Minibinder design against a DUF6455 family protein from Rhodobacterales

Target sequence: MSTAEKLTRPGYLSKSIGLMSTAARAAGVDLGAAMKKGDITAVDYATMVHRCNSSNCARKCEHWRNAEPDATAAPSFCANLEILERLKP

Starting binder: SNNEKVLRIALIWIESLAEAVLELIGGDDEEMEELIEELRRAAEKRDPRAMIRVLRRIKRRLERRMEERGPSEEARDLIDLADAIIMLAEALLQ

Structure prediction before any mutation:
């Protein structure tokens, strides 16, 4: 499935966002708070979602989410790992 | 402008949310169908405050459905999408 097809499928965006939200929470990052503080813009946030959606890691990330419910870090394969590490408290 | 870009993204994500929610409920939730219609009207008017109000109601309805029907990963992901759209809409109000 192409990246364009992924972005237009109804359930695919929500899965990407759900997985990214879980990874951020595991890393201790509150993306909403970061945006309000000005640490990231709304465009930066949307770019993170697109990066997640286009990286073909959804299956691995979904398995990680199910296998590691108490994780204290984003998974090492996360496309947004660098920015999440930067935003950690 | 960045505001125009953010609004355009929010409108795209709203339609993705609407389609996914309608697929989830399969025509078996008149309350949710009405909420989706209200969300689409708020989007048509380019009204971020209305978007946020309706999205919060959609979130509450999704939460209630999980209370009634049991946990749903799809419903949780849709709640996260609704929250993401709210974050964009709040940025438009700042």
């Amino acid at each position: 499935m192409s990246t364009a097809e992924k972005l237009t499928r109804p359930g695919y965006l929500s899965k990407s966002i759900g997985l990214m939200s879980t990874a951020a929470r595991a890393a201790g990052v509150d993306l909403g708070a970061a945006m309000k503080k000005g640490d990231i813009t709304a465009v930066d946030y949307a770019t993170m979602v697109h990066r997640c959606n286009s990286s073909n890691c959804a299956r691995k990330c979904e398995h990680w989410r199910n296998a590691e419910p108490d994780a204290t870090a984003a998974p090492s394969f996360c496309a947004n790992l660098e920015i999440l590490e930067r935003l950690k408290p | 402008s960045n505001n125009e870009k953010v609004l355009r993204i929010a409108l795209i994500w709203i339609e993705s949310l609407a389609e996914a929610v309608l697929e989830l409920i399969g025509g078996d939730d008149e309350e949710m169908e009405e909420l989706i219609e209200e969300l689409r009207r708020a989007a048509e008017k380019r009204d971020p405050r209305a978007m946020i109000r309706v999205l919060r109601r959609i979130k509450r309805r999704l939460e209630r459905r999980m209370e009634e029907r049991g946990p749903s990963e799809e419903a949780r992901d849709l709640i996260d999408l609704a929250d993401a759209i709210i974050m964009l809409a709040e940025a438009l109000l700042q």

All structures and binding effects described here come from computation, and however believable, none has been measured.

Step 1. The reference, meaning the best design so far, is at first the starting binder. Its Leu88, in helix 4, rests against target Ala42. What does p.Leu88Tyr do? Prediction: The effect is strongly negative. Tyr88 reaches target Val43 and Ala46 as well as Ala42, but the binder sits in a different pose. The ring probably does not fit the original arrangement, so its extra contacts are no gain.

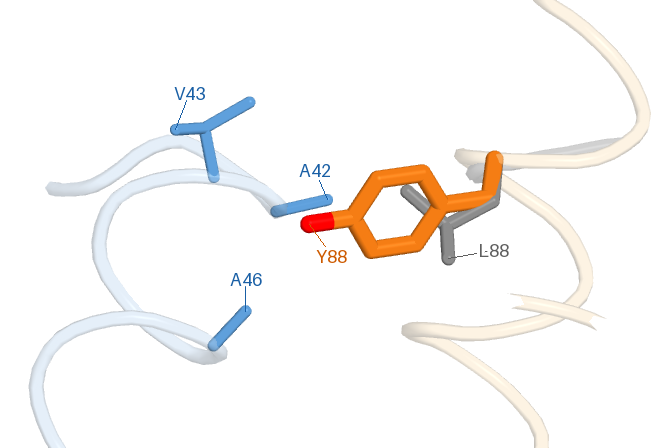
The p.Leu88Tyr site by target Ala42, Val43 and Ala46, with the old binder laid onto the new pose (old side chain gray, new orange, target blue). The close-ups each come from a single predicted structure, whose polar contacts are dashed; a bond that most other predictions lack is treated as absent in the text.

Step 2. Binder Ser16, in helix 1, touches target Leu13, while in helix 4 Glu90 grazes target Lys36 and Ala91 grazes Met35 and Ala42. How does p.Ser16Val + p.Glu90Gln + p.Ala91Ile fare? Prediction: It is expected to weaken binding greatly. Val16 adds target Thr8, Ile91 settles against Ala42, and Gln90 stays marginal. These small changes in contact do not explain the loss, and no mutation can be singled out.

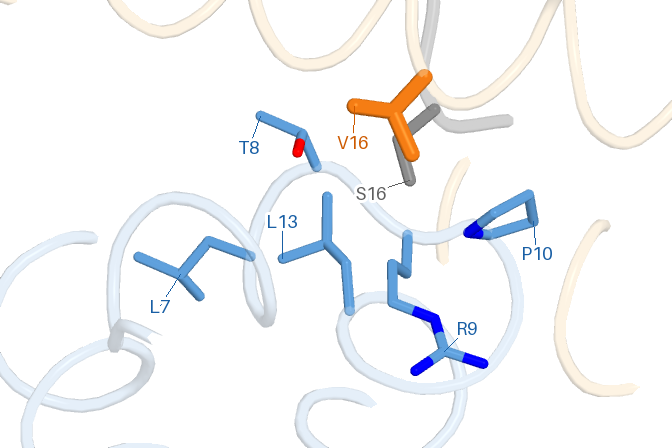
The p.Ser16Val site, with target Thr8, Pro10 and Leu13.

Step 3. Binder Ala84, in helix 4, lies against target Ile17 and Tyr45. What follows from p.Ala84Trp? Prediction: The effect is large and negative, and no reliable pose emerges. A spot that suits a methyl group probably has no room for an indole.

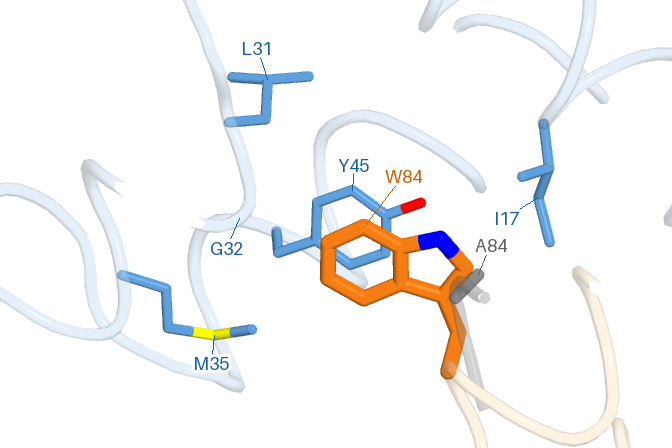
The p.Ala84Trp site, with target Ile17, Met35 and Tyr45.

Step 4. In helix 1, binder Val6 contacts target Ala42. What is the effect of p.Val6Gly? Prediction: The mutation is expected to weaken binding sharply. Gly6 hardly reaches Ala42, and binder Trp13 loses target Val49. Binder Lys5 and Ile9 pick up target Val43, and Leu88 picks up Met35, without making up the loss. Glycine removes a hydrophobic contact and may also loosen the helix.

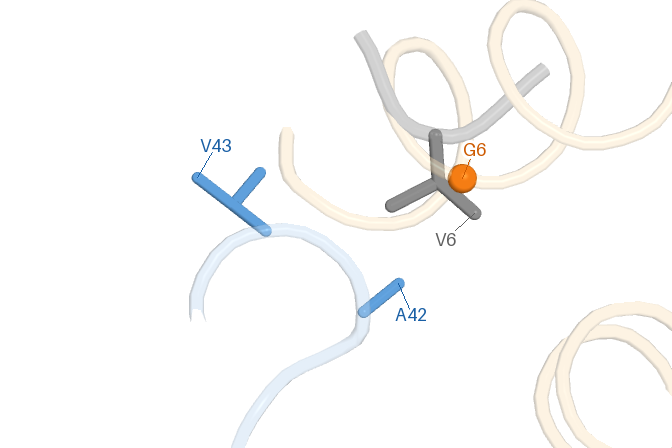
The p.Val6Gly site beside target Ala42 and Val43.

Step 5. Binder Trp13, in helix 1, spans target Leu13, Ile17, Tyr45, Ala46 and Val49. In helix 4, Asp77 touches target Ser14 and Lys15 and forms a salt bridge with Arg65, while Leu81 covers target Leu13, Ser14 and Ile17. What about p.Trp13Tyr + p.Asp77Asn + p.Leu81Val? Prediction: The combined effect is heavily negative. Tyr13 keeps only target Leu13 and Ile17, Val81 loses Leu13, and Asn77 trades the salt bridge for a hydrogen bond. Binder Glu90 gains a salt bridge to target Lys36. The lost charge at position 77 is a plausible cause, though this step cannot separate the mutations.

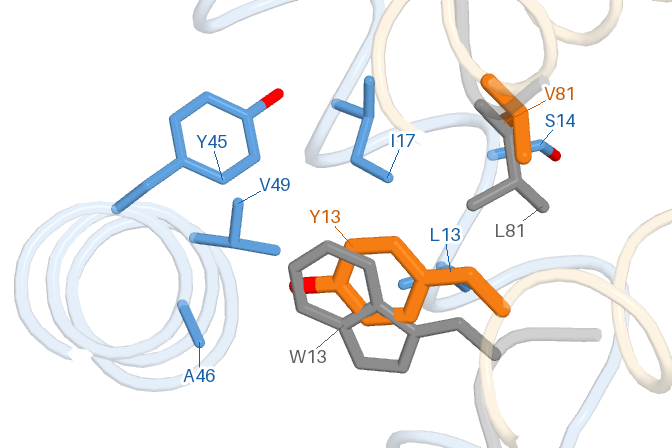
The p.Trp13Tyr and p.Leu81Val sites, with target Leu13, Ser14, Ile17 and Tyr45.

Step 6. Binder Asn2, at the start of helix 1, touches target Val43, and both Glu73 and Asp77 in helix 4 pair with target Arg65. How does p.Asn2Trp + p.Glu73Leu + p.Asp77Tyr compare? Prediction: Modelled binding weakens greatly. Trp2 still meets Val43, but Leu73 only brushes Arg65, and Tyr77 hydrogen-bonds to it. Leaving this arginine with neither acidic partner is probably costly.

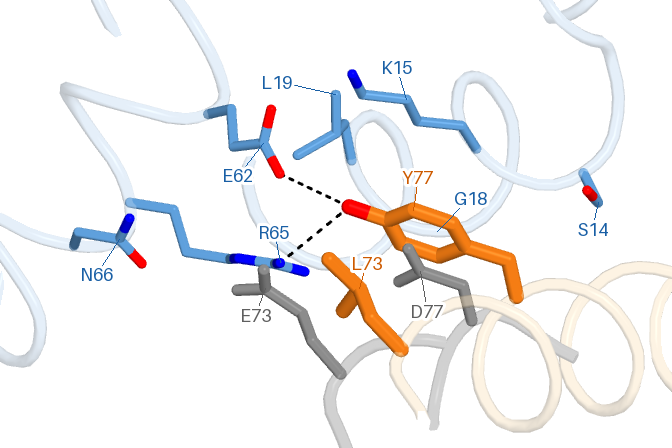
The p.Asp77Tyr and p.Glu73Leu sites, with target Ser14, Lys15 and Arg65.

Step 7. Binder Ala20, in helix 1, meets Pro10 in a target loop. What happens with p.Ala20Gly? Prediction: The effect is about neutral, and the reference stays. Gly20 has no lasting contact with the target, which suggests that the methyl group contributes little.

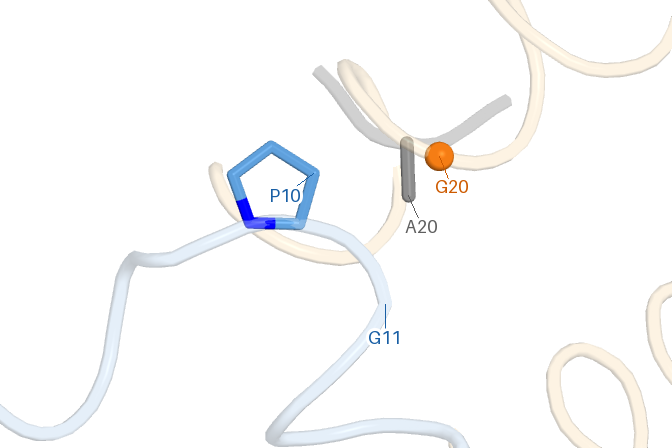
The p.Ala20Gly site near target Pro10 and Gly11.

Step 8. Binder Ser16 touches target Leu13, nearby Glu19 skims target Thr8 and Pro10, and Glu73 forms a salt bridge with target Arg65. What comes of p.Ser16Asp + p.Glu19Asp + p.Glu73His? Prediction: The set is expected to strengthen binding, and it becomes the reference. Asp16 keeps Leu13, while Asp19 makes no persistent contact. His73 lies against Arg65 and hydrogen-bonds to target Asn66, and binder Asp80 gains a salt bridge to target Arg25. The new polar links may outweigh the lost salt bridge, but the credit belongs to the set as a whole.

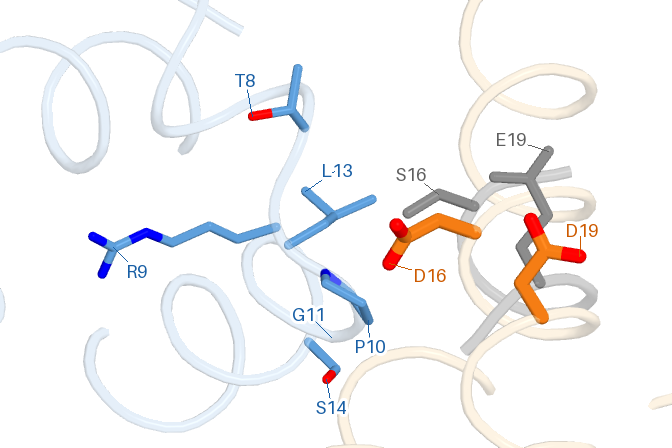
The p.Ser16Asp and p.Glu19Asp sites, with target Thr8, Pro10, Gly11 and Leu13.

Step 9. In the new reference, binder Ala20 grazes target Gly11, Leu78 in helix 4 grazes Ser14, and Ala84 sits against Ile17 and Tyr45. What does p.Ala20Ile + p.Leu78Val + p.Ala84Val bring? Prediction: A large negative effect, with no dependable pose. All the new residues are beta-branched, which helices tolerate less well. Crowding at position 84 would also agree with step 3, though it is not isolated here.

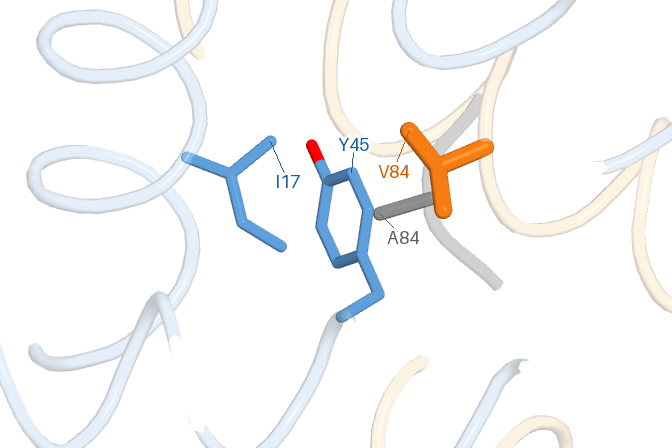
The p.Ala84Val site facing target Ile17 and Tyr45.

Step 10. Binder Asn2 contacts target Val43, Leu81 contacts target Leu13 and Ser14, and Ala84 contacts Ile17 and Tyr45. Where does p.Asn2Gly + p.Leu81Gly + p.Ala84Met lead? Prediction: It is expected to weaken binding considerably. Gly2 lets go, Gly81 makes only glancing contact, and Met84 keeps Tyr45 alone. Binder Asp16 gains a hydrogen bond to the backbone of target Gly11, but Asp77 loses target Ser14, and Met87 loses Leu31 and Tyr45. Moving bulk from position 81 to 84 seems to unsettle helix 4.

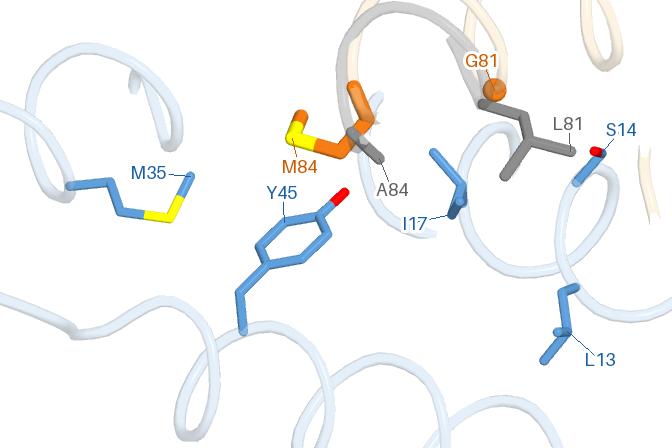
The p.Ala84Met and p.Leu81Gly sites, with target Ser14, Ile17 and Tyr45.

Step 11. Binder Ile9, in helix 1, touches target Ala46. Asp77 lies along target Ser14, Lys15 and Gly18 and pairs with Arg65, while Met87 in helix 4 reaches target Leu31, Gly32, Met35 and Tyr45. What results from p.Ile9Leu + p.Asp77Gly + p.Met87Ile? Prediction: The effect is severely negative. The pose shifts, Leu9 and Gly77 scarcely meet the target, and Ile87 retains only Met35. Binder His73 also loses its hydrogen bond to target Asn66. Giving up charge pairing and hydrophobic packing together probably accounts for the drop.

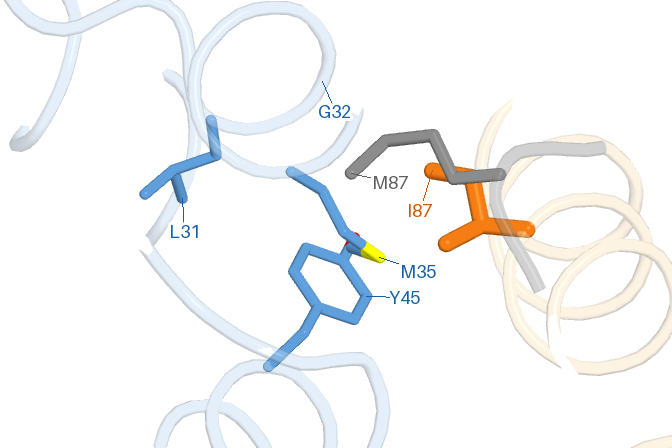
The p.Met87Ile site, with target Leu31, Gly32, Met35 and Tyr45.

Step 12. Binder Ala84 still faces target Ile17 and Tyr45. How does p.Ala84Leu fare? Prediction: Computed binding weakens drastically, and no trustworthy pose is found. Leucine, like tryptophan, is tested here alone, so limited space is the likely explanation even for a medium-sized hydrophobic residue.

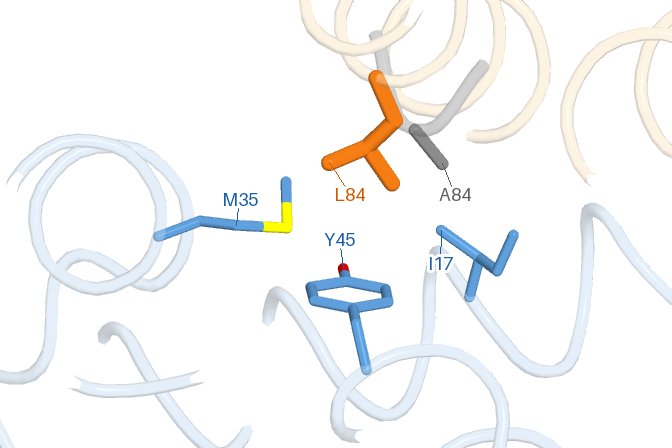
The p.Ala84Leu site, with target Ile17, Met35 and Tyr45.

Step 13. Binder Glu23 in helix 1 brushes target Pro10, Glu90 brushes Lys36, and Met87 covers the patch of Leu31, Gly32, Met35 and Tyr45. What does p.Glu23Val + p.Met87Ala + p.Glu90Asp do? Prediction: The effect is strongly negative. Val23 comes to rest on Pro10 and Asp90 remains peripheral, while Ala87 holds only Met35. Binder Asn2 also leaves target Val43. Losing methionine's long, flexible reach is a likely cause, as in step 11, but neither step tests it alone.

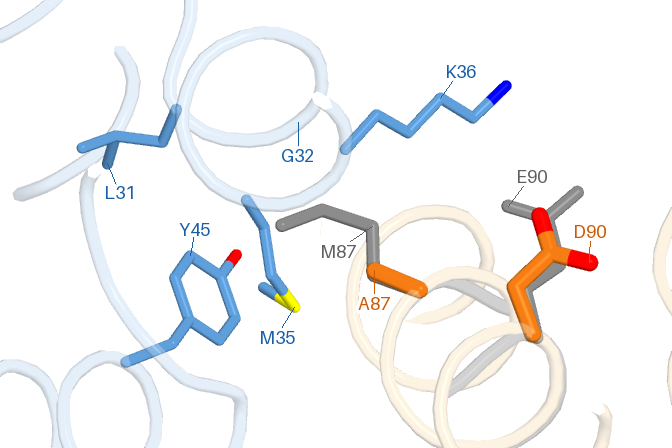
The p.Met87Ala and p.Glu90Asp sites, with target Leu31, Met35, Lys36 and Tyr45.

Step 14. Binder Asp77 touches target Ser14, Lys15 and Gly18 and forms its salt bridge with Arg65. What is the effect of p.Asp77Asn? Prediction: This mutation alone is expected to weaken binding greatly. Asn77 keeps only Ser14. Since the amide is nearly the same size as the acid, the negative charge appears to be what matters beside target Lys15 and Arg65.

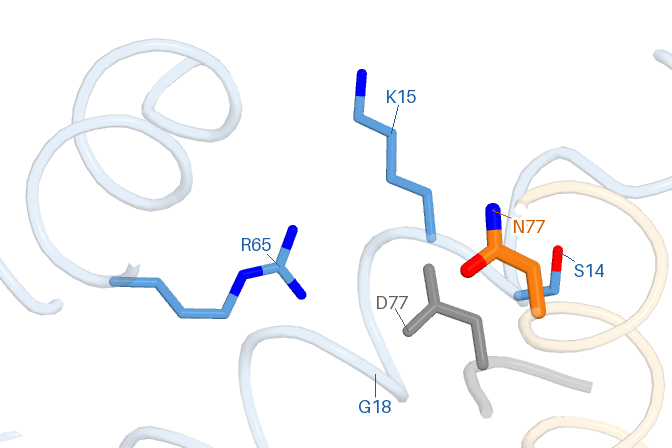
The p.Asp77Asn site, with target Ser14, Lys15, Gly18 and Arg65.

Step 15. Binder Asp77 pairs with target Arg65, Ala84 meets Ile17 and Tyr45, and Ala91 lightly touches Ala42. What follows from p.Asp77Asn + p.Ala84Met + p.Ala91Arg? Prediction: The effect is large and negative, leaving no credible pose. Asn77 is already costly by itself, and Met84 probably adds crowding. The part played by Arg91 is unknown.

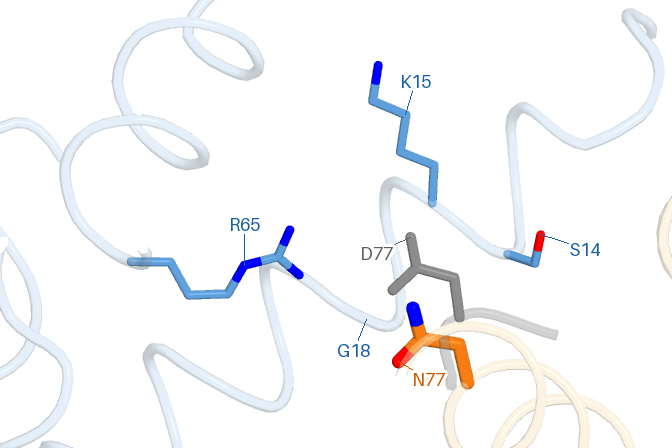
The p.Asp77Asn site in this combination, with target Ser14, Lys15, Gly18 and Arg65.

Step 16. Binder Trp13 stretches across target Leu13, Ile17, Tyr45, Ala46 and Val49. What happens with p.Trp13Tyr? Prediction: The effect is positive, and this design becomes the reference. Tyr13 touches only target Leu13 and Ile17, while binder Asn2 loses target Val43 and Leu81 loses Leu13. The contacts do not explain the gain, though a smaller ring may sit more easily between the proteins. The loss in step 5 therefore probably comes from the other mutations, although the background differs.

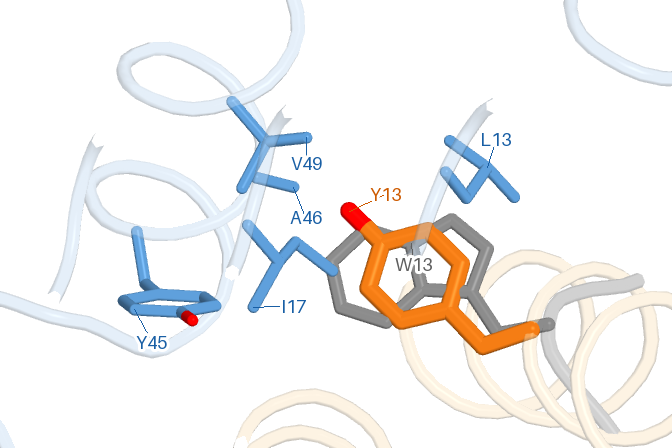
The p.Trp13Tyr site, with target Leu13, Ile17, Tyr45, Ala46 and Val49.

Step 17. Binder Tyr13 lies against target Leu13 and Ile17, neighboring Ile12 skims target Leu13, and Leu78 skims Ser14. How does p.Ile12Val + p.Tyr13Ala + p.Leu78Glu compare? Prediction: It is expected to weaken binding sharply. Val12 meets target Thr8, Ala13 hardly reaches Leu13, and Glu78 has no stable contact. Binder Ile9, Asp16 and Asp77 lose packing, and binder Arg76 comes near the like charge of target Arg25. Removing the ring may leave a hydrophobic gap, though the other mutations could share the blame.

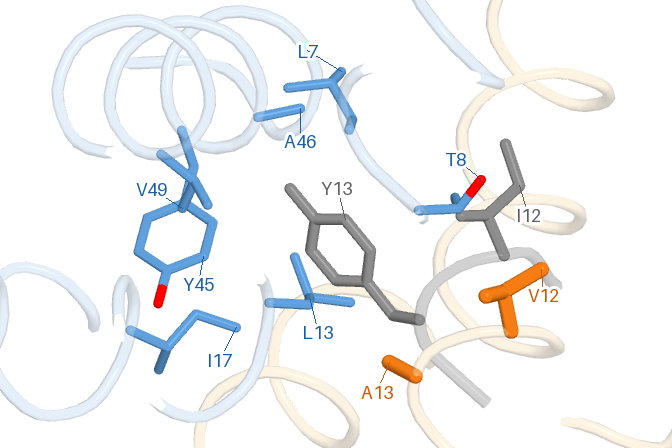
The p.Tyr13Ala and p.Ile12Val sites, with target Thr8, Leu13 and Ile17.

The best design overall is the reference from step 16, carrying p.Trp13Tyr + p.Ser16Asp + p.Glu19Asp + p.Glu73His. It is predicted to bind more strongly than the starting binder, with a confidently modelled interface.

Final binder: SNNEKVLRIALIYIEDLADAVLELIGGDDEEMEELIEELRRAAEKRDPRAMIRVLRRIKRRLERRMEERGPSHEARDLIDLADAIIMLAEALLQ

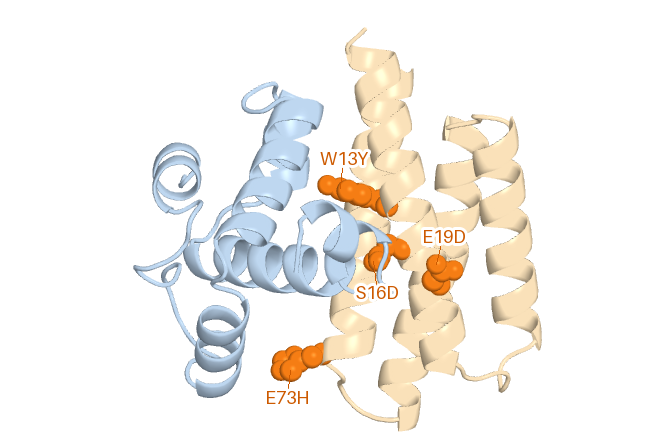
The whole final complex, with the target pale blue, the binder pale orange and the side chains that differ from the start as orange spheres.

What does this target want from a binder? The predictions favor hydrophobic side chains of the right size along helices 1 and 4. Binder Val6 and Leu88 cover target Ala42, Ile9 meets Ala46, and Tyr13, preferred over tryptophan, covers target Leu13 and Ile17. Position 84 is best left as alanine against target Ile17 and Tyr45. Leu81 beside target Ser14 and the long Met87 over Leu31, Gly32, Met35 and Tyr45 also look worth keeping, though they are changed only in combinations.

Among polar residues, the predictions most clearly favor a negative charge at binder position 77, paired with target Arg65. In the final model, binder Asp80 pairs with target Arg25, His73 hydrogen-bonds to Asn66, and Asp16 hydrogen-bonds to the backbone of Gly11 and Ser14, although none of these is tested alone. Position 20 tolerates glycine. The predictions argue against enlarging position 84, neutralizing position 77, placing tyrosine at 88 or glycine at 6, and judging a side chain simply by how much of the target it touches.